Designing a minibinder against a pilin linker domain-containing protein

The target was the Streptococcal pilin isopeptide linker domain-containing protein from Eubacteriales, possibly a single domain of it.

Target sequence: MQRKTVRCTVLSLALATAAFARYNVTWECTPRLTFSGTTATAGLVVKAQAGASIEADLTLYRLNGSRQIEVASWSESGAVSLAFSDTVSCSRGYDYLLEVDVTVVGDGGSDYITKSASATCN

Starting binder sequence: DYELEIIFDIPKGVLTVYIYKDGSFYYEFYRDEDGKSYLIFSKNMKAKSKEELIRKIARIVRRALRKV

A model of the two together, with the target as the first chain:
């Protein structure tokens, strides 16, 4: 069995994220995070032009000071639209951050979208 | 059992991606903080094509960069 390793150095977000296009083929990208007791509902709505494909990664983080630790994640896809919702059991007394990373590919363009929603589990 | 390991050295952390022959991959990002290393995120995923794999890895790298 042959295994290969490639090592890359990545300097900063500013260098890696230069000059991204605004929404070309995306009409809506809306994350939502709500709580009912200790149950979080993580949601995402994406709407795009006809013929577009949608890929979305959702990551839910628990916040503890400056530290953000993943407690759940989802990988979803759709055509033209995506409506996602799921629940996660969380810990009372913490702030949570839902980050979504979305790629929308349509005829004549692509969108690379990062958005977030936050809430506190009381 | 992985076919390819990609190691991304990021300021204050390391993102590692393991790619398997069956089209699945595993990624993990550890961030260094005060002399300790913490797992920030990880997941096993699949990609249906090389193009989808590249798009997914690009999103994961950008995600890691936001956490430093």
């Amino acid at each position: 069995m042959q295994r290969k390793t490639v090592r890359c150095t990545v300097l900063s977000l500013a260098l890696a994220t230069a000059a991204f296009a605004r929404y070309n083929v995306t009409w809506e990208c809306t994350p939502r995070l709500t709580f009912s007791g200790t149950t979080a509902t993580a949601g995402l709505v994406v709407k795009a032009q006809a013929g577009a494909s949608i890929e979305a990664d959702l990551t839910l983080y628990r916040l503890n000071g400056s530290r953000q630790i993943e407690v759940a994640s989802w990988s979803e896809s759709g055509a033209v639209s995506l409506a996602f919702s799921d629940t996660v059991s969380c810990s009372r007394g913490y702030d949570y951050l839902l980050e979504v990373d979305v790629t929308v590919v349509g005829d004549g363009g692509s969108d690379y979208i990062t958005k977030s929603a936050s809430a506190t589990c009381n | 059992d992985y076919e390819l390991e990609i190691i991304f050295d990021i300021p204050k952390g390391v993102l590692t991606v393991y790619i398997y022959k069956d089209g699945s991959f595993y990624y993990e990002f550890y961030r260094d903080e005060d002399g300790k290393s913490y797992l920030i995120f990880s997941k096993n995923m699949k990609a249906k094509s090389k193009e989808e794999l590249i798009r997914k890895i690009a999103r994961i790298v950008r995600r890691a960069l936001r956490k430093v």

All structures and binding outcomes here were computed, and none was measured.

1. E3Y was expected to leave the complex with the target essentially unchanged. Glu3, on the binder's first strand, hydrogen-bonded to target Lys4 backbone to backbone, and Tyr3 did the same. Such pairing makes no direct use of the side chain, which probably explained the tolerance. The starting design remained the incumbent.

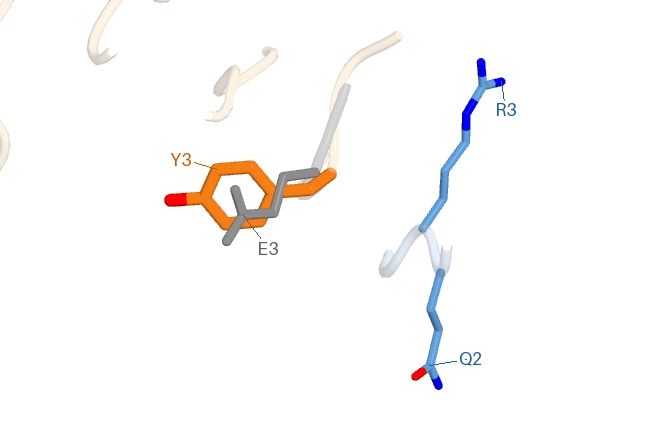
E3Y near target Gln2 and Arg3, with the old side chain gray, the new one orange and target residues blue. Throughout, dashed lines are the polar contacts of just the one model drawn; only those that persist from model to model count as bonds in the text.

2. F41Y+R55F+L65F+R66Q greatly weakened predicted binding. In the incumbent, Phe41 on the fourth strand lay against target Glu70, and Leu65 on the helix against target Val10, Ser12 and Leu13. The helix's Arg55 formed a salt bridge with target Glu55, and its Arg66 with target Glu99 and Asp101. The variant could not be placed reliably and was dropped. Removing positive charge opposite these acids was a plausible cause, though no edit was isolated.

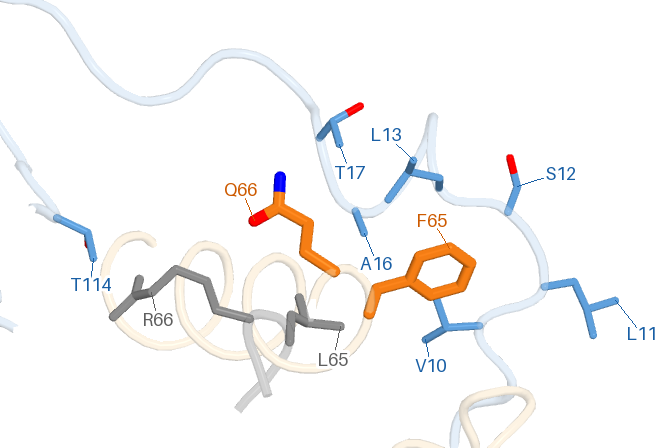
L65F and R66Q, with target Val10 to Leu13, Ala16, Thr17 and Thr114.

3. Following R31A, the binder was predicted to bind more strongly, and this variant became the incumbent. Neither arginine nor alanine at this third-strand position made lasting contact with the target, so the contacts did not explain the gain.

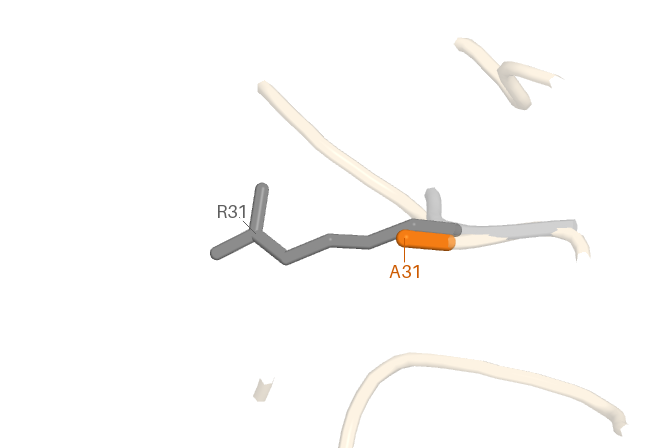
R31A, with no target residue near enough to be drawn.

4. F8Y+K43P+K56R+R59M gave what was likely a far poorer binder than the incumbent, with no dependable placement on the target. Binder Phe8 had rested against target Cys8 and Val10, while Lys43 and Lys56 had hydrogen-bonded to target Ser73 and Ser75, respectively. Binder Arg59 had formed salt bridges with target Glu55 and Asp57. Methionine cannot replace that charge, and proline tends to disrupt strands, so either might have contributed. The edits were discarded.

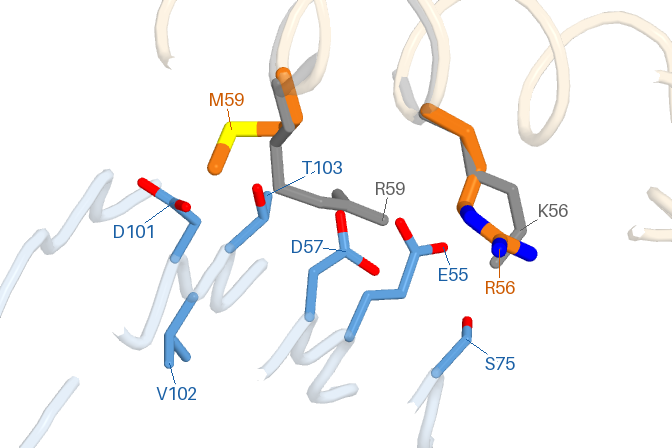
R59M and K56R, laid onto the earlier design's pose, with target Glu55, Asp57, Ser75 and Asp101 to Thr103.

5. Swapping in D1Q+I7Y+I10F+L65V produced a stronger predicted binder, which became the incumbent. On the first strand, Tyr7 preserved isoleucine's contact with target Thr5 and Arg7 and its backbone bonds to target Val6 and Cys8. Phe10 likewise stayed against target Val10, and binder Ile6 now met target Val6. Gln1 lost a faint contact with target Arg3, and Val65 no longer steadily reached target Val10 or Leu13. Hydrogen bonds to target Ser66 and Ser75 also disappeared. The aromatic rings may have covered the target strand better, but no single edit could be credited.

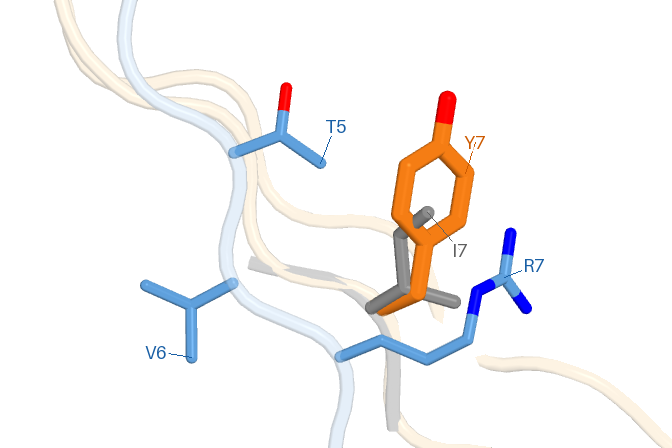
I7Y beside target Thr5, Val6 and Arg7.

6. M45Q was expected to leave the complex about as stable as before. Met45, on the binder's fourth strand, only grazed target Asp57 and Ser75, as did Gln45. Small gains and losses elsewhere accompanied the edit. The position seemed too peripheral for polarity to matter much, and the incumbent stayed.

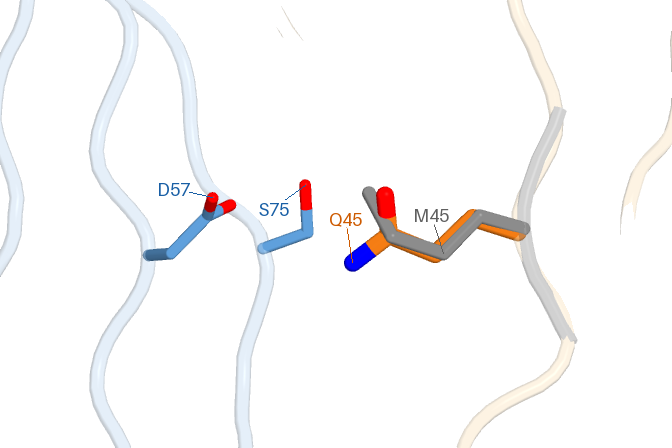
M45Q near target Asp57 and Ser75.

7. E3Y, now applied to the current incumbent, had no appreciable effect on predicted binding. The backbone bond to target Lys4 again survived, and binder Arg59 settled against target Thr103 without evident benefit. The edit was not kept.

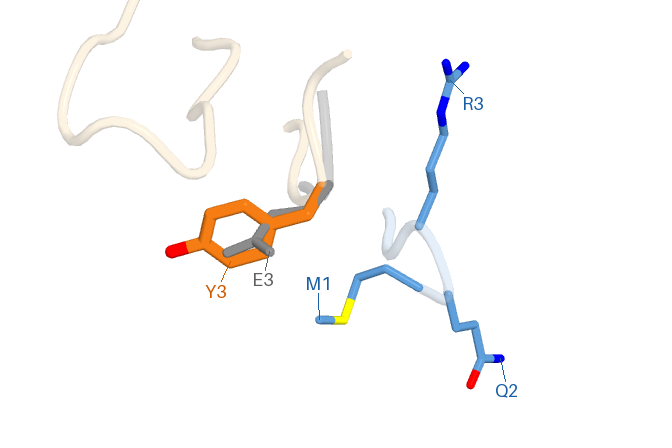
E3Y near target Met1, Gln2 and Arg3.

8. Following Y7I+E33K+I57F+K67Y, the binder was predicted to bind far more weakly, and the incumbent stood. Binder Glu33, on the third strand, had formed a salt bridge with target Arg67, which lysine could not. Near the helix's end, binder Lys67 had engaged target Tyr61, Gln68 and Glu99, whereas tyrosine merely leaned on target Ser66. Ile7 retained the strand contacts, and binder position 57 had no steady partner either way. The binder shifted, forming new salt bridges to target Asp57 and Glu70 but losing Ile40's backbone bond to the latter. The disrupted charge pairs were reasonable suspects.

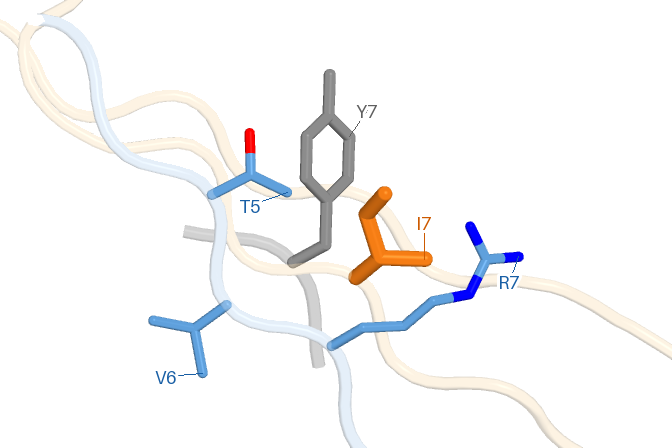
Y7I beside target Thr5, Val6 and Arg7.

9. F10A gave what was likely a poorer binder than the incumbent and was set aside. The binder's phenylalanine had lain against target Val10, which alanine scarcely reached. New helix contacts with target Val10, Thr103 and Tyr112 did not compensate. This single edit suggested that position 10 needed hydrophobic bulk, although it did not show that phenylalanine beat the original isoleucine.

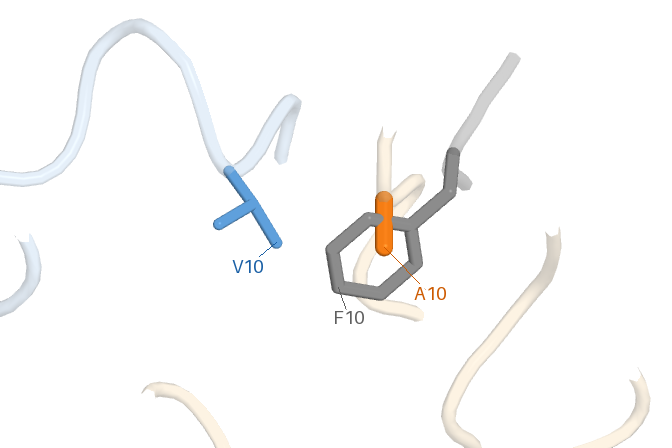
F10A beside target Val10.

10. Swapping in I40Y left a much weaker predicted binder, so Ile40 was retained. This fourth-strand position kept its backbone bond to target Glu70, and binder Glu33 even gained contact with target Arg67. The contacts therefore did not account for the loss. One possibility was that compact, beta-branched isoleucine fitted this strand in a way tyrosine could not.

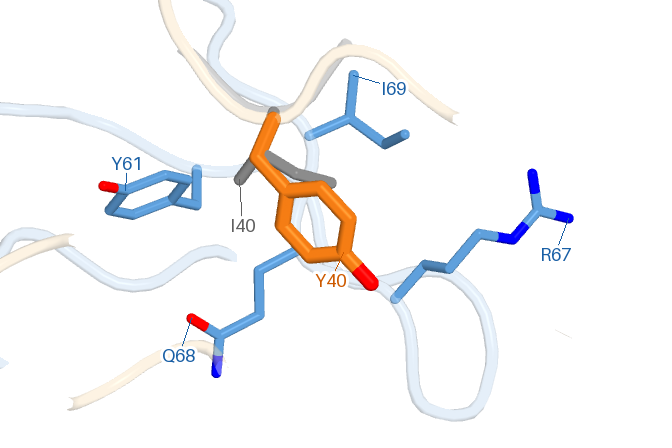
I40Y with target Tyr61, Arg67, Gln68 and Ile69.

11. E3Y+E5A+Y38D was expected to strengthen the complex, and the variant became the incumbent. On the fourth strand, binder Tyr38 had rested against target Arg67, whereas Asp38 formed a salt bridge with it. Ala5 gave up glutamate's contacts with target Thr5 but kept the backbone bonds to target Lys4 and Val6, and Tyr3 kept its own to Lys4. Binder Lys56 regained its hydrogen bond to target Ser75. Since E3Y alone had been neutral, the new charge pair was an attractive explanation, though its effect was not separated from that of E5A.

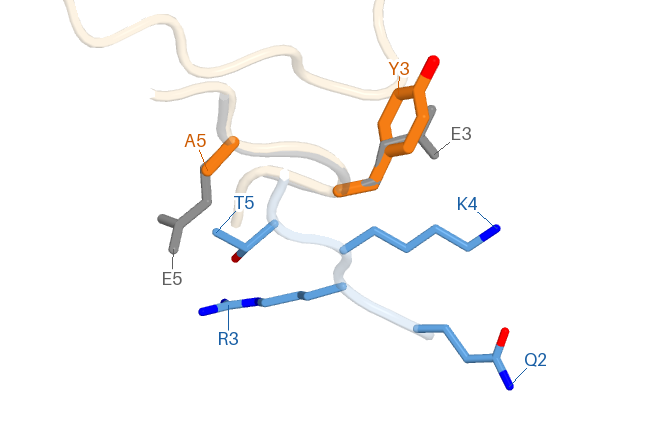
E5A and E3Y along target Gln2, Arg3, Lys4 and Thr5.

12. D9I+K21L+R66E sharply weakened predicted binding, leaving no trustworthy model of the complex. Binder Asp9 had combined backbone bonds to target Cys8 and Val10 with a salt bridge to target Arg7, and Lys21, in a loop, had touched target Met1. Isoleucine removed the charge at position 9, while R66E put an acid where arginine had paired with target Glu99 and Asp101. Either could have been costly. None of the edits was adopted.

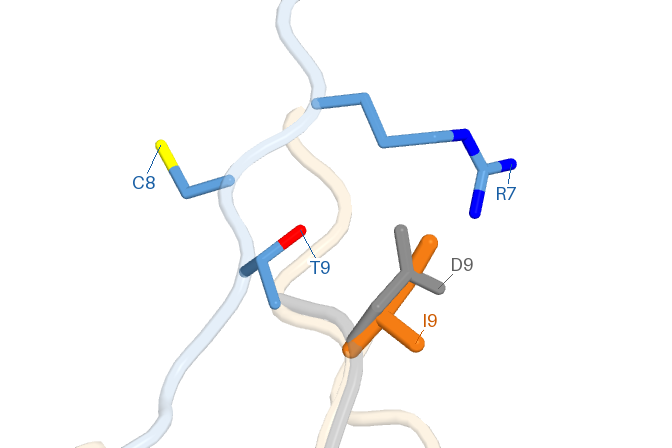
D9I, laid onto the earlier design's pose, with target Arg7, Cys8 and Thr9.

13. Following D9L+L39I+F41L, the binder was predicted to bind far more weakly and had no well-defined position on the target. On its fourth strand, Leu39 had only brushed target Ile69, and Phe41 had lain against target Glu70. Leu9 again could not supply the salt bridge to target Arg7, a recurring suspect, although the other edits might have contributed. The incumbent stayed.

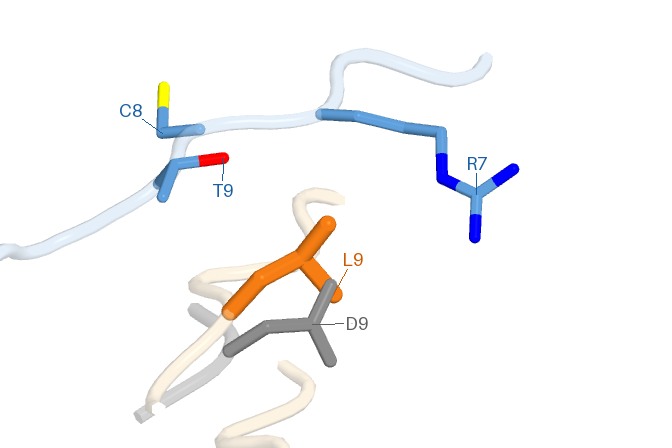
D9L beside target Arg7, Cys8 and Thr9.

14. M45Q, repeated in the newer background, was likely on par with the incumbent. Binder Met45 here rested against target Ser75, while glutamine only skimmed Ser75 and Asp57. That contact apparently mattered little, and methionine was kept.

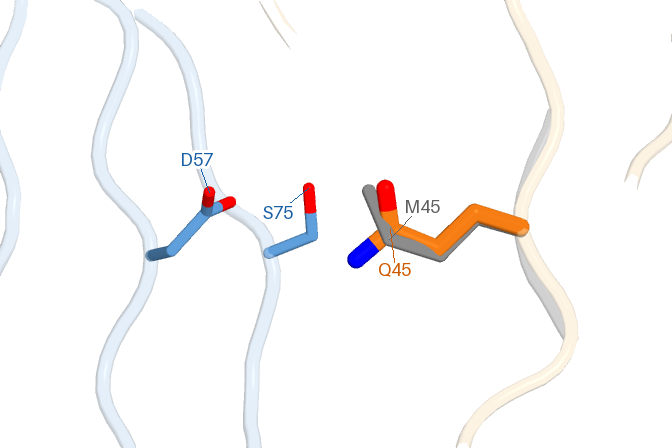
M45Q with target Asp57 and Ser75.

15. Swapping in Y7I+V65L+K67Y yielded a much weaker predicted binder that could not be positioned with confidence. Binder Tyr7 had covered target Thr5 and Arg7, and Val65 had touched target Leu13 in this incumbent. Both edits restored starting residues compatible with a complex, so suspicion fell on K67Y, which removed the salt bridge to target Glu99. However, variant 8 also paired it with Y7I, so their effects remained entangled. The variant was dropped.

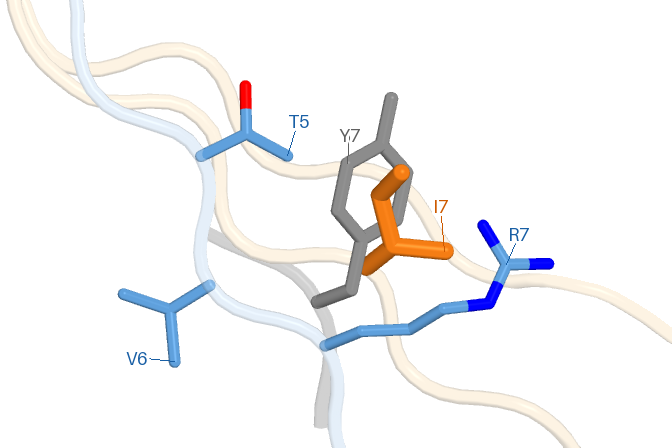
Y7I with target Thr5, Val6 and Arg7.

16. D38R+L39Y+K67H was expected to weaken the complex severely, and no reliable arrangement emerged. Binder Arg38 put a positive charge where aspartate had paired with target Arg67. Histidine, shorter and mostly neutral, was probably a poor substitute for binder Lys67 opposite target Glu99, and Tyr39 added bulk near target Ile69. The blame could not be divided, and the incumbent remained.

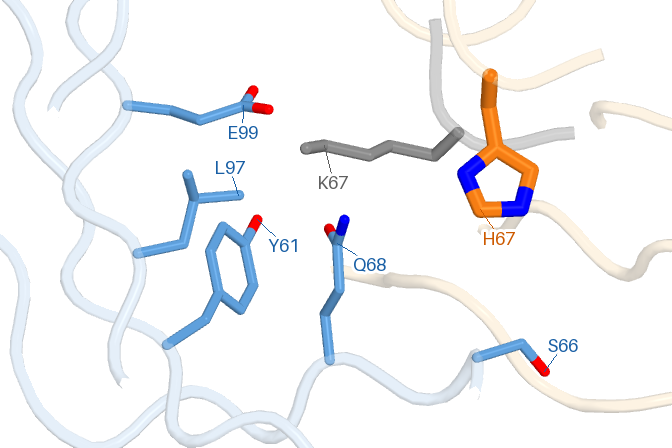
K67H with target Tyr61, Ser66, Gln68, Leu97 and Glu99.

17. F8I+R63Y+K67E greatly weakened predicted binding and left the binder's placement unresolved. Isoleucine replaced the ring that had met target Cys8 and Val10. On the helix, tyrosine removed the charge with which Arg63 had engaged target Asp57 and Asp101, and Glu67 would likely have repelled target Glu99. This was again consistent with a need for a basic helix face. The edits were discarded.

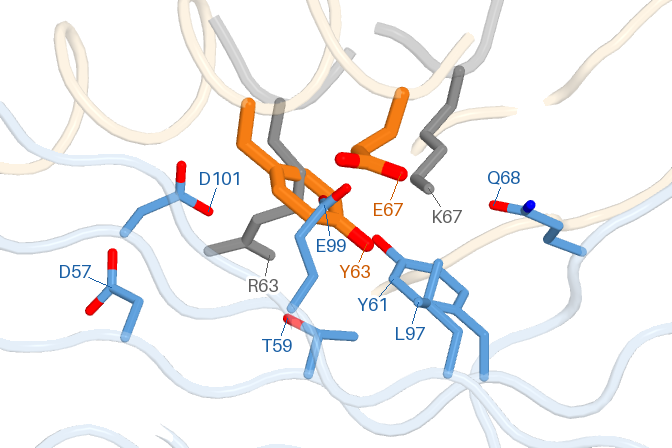
K67E and R63Y, laid onto the earlier design's pose, with target residues including Asp57, Tyr61, Gln68, Glu99 and Asp101.

18. Following Y3H+D9W+I40L, the binder was predicted to bind far more weakly, although all three positions kept their backbone bonds. Binder Trp9 lay against target Arg7 and Thr9 but lacked the salt bridge. Leu40 lost isoleucine's contact with target Arg67, and the hydrogen bond to target Ser75 vanished. Strand pairing alone was apparently insufficient, with the side chains at positions 9 and 40 both under suspicion. The incumbent stayed.

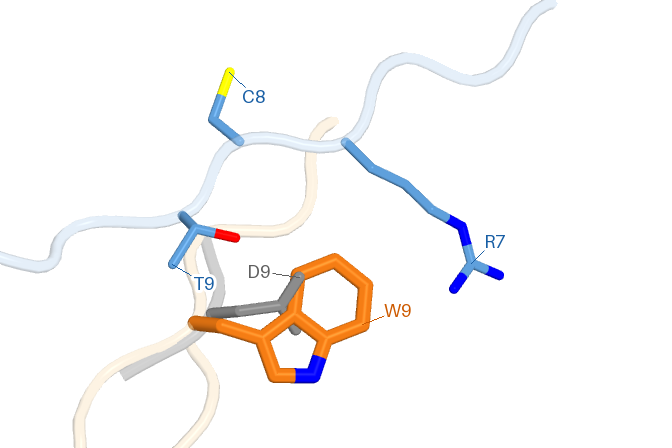
D9W beside target Arg7, Cys8 and Thr9.

19. R62W gave what was likely a far poorer binder than the incumbent and was not kept. On the binder's helix, Arg62 had only lightly touched target Thr103 and Tyr112, while tryptophan met target Leu13 instead. These contacts did not explain so large a loss. The bulky ring or the missing positive charge might have been responsible.

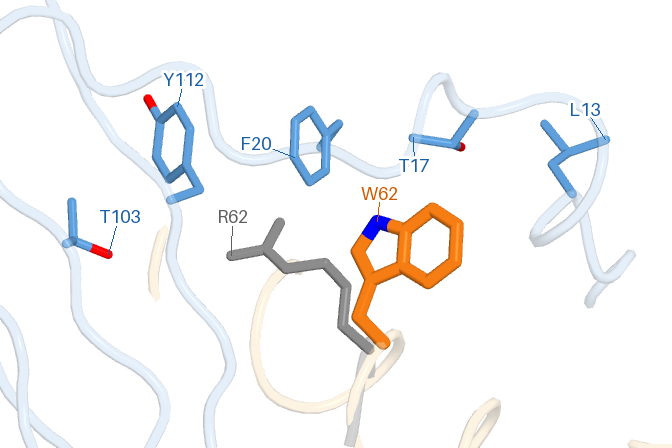
R62W with target Leu13, Thr17, Phe20, Thr103 and Tyr112.

The best design overall was variant 11, carrying D1Q+E3Y+E5A+I7Y+I10F+R31A+Y38D+L65V. It was predicted to bind far better than the starting design, with a confidently modelled interface.

Final binder sequence: QYYLAIYFDFPKGVLTVYIYKDGSFYYEFYADEDGKSDLIFSKNMKAKSKEELIRKIARIVRRAVRKV

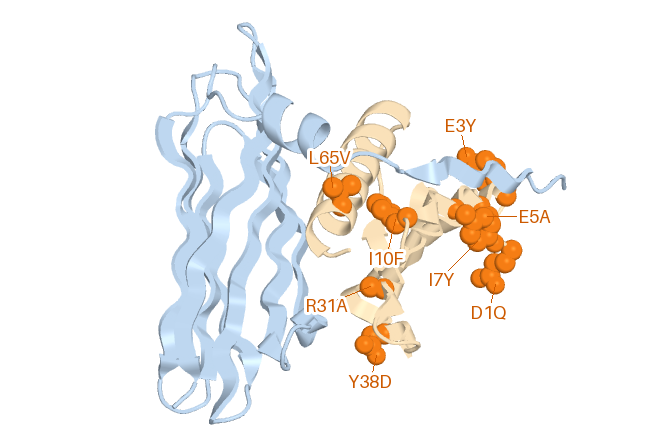
The final complex, with the target pale blue, the binder pale orange and side chains that differ from the start as orange spheres.

The predictions favored a binder whose first strand paired with target Lys4 through Val10. Binder position 3 accepted glutamate or tyrosine, whereas position 10 did better with a large hydrophobic side chain than with alanine. The best design also held aromatics at positions 7 and 8 and Asp9 opposite target Arg7.

Around target Arg67, the favored design offered acidic Glu33 and Asp38, with Ile40 pairing its backbone to target Glu70. Further along, binder Lys43 hydrogen-bonded to target Ser73, and position 45 accepted methionine or glutamine. The binder's helix presented Arg55, Arg59, Arg63, Arg66 and Lys67 to the acidic surface formed by target Glu55, Asp57, Glu99 and Asp101.

The predictions most directly disfavored alanine at binder position 10, tyrosine at 40 and tryptophan at 62, each tested alone. They also argued against neutralizing or reversing the paired charges, especially binder Asp9, Arg66 and Lys67, although that evidence came entirely from variants with several edits.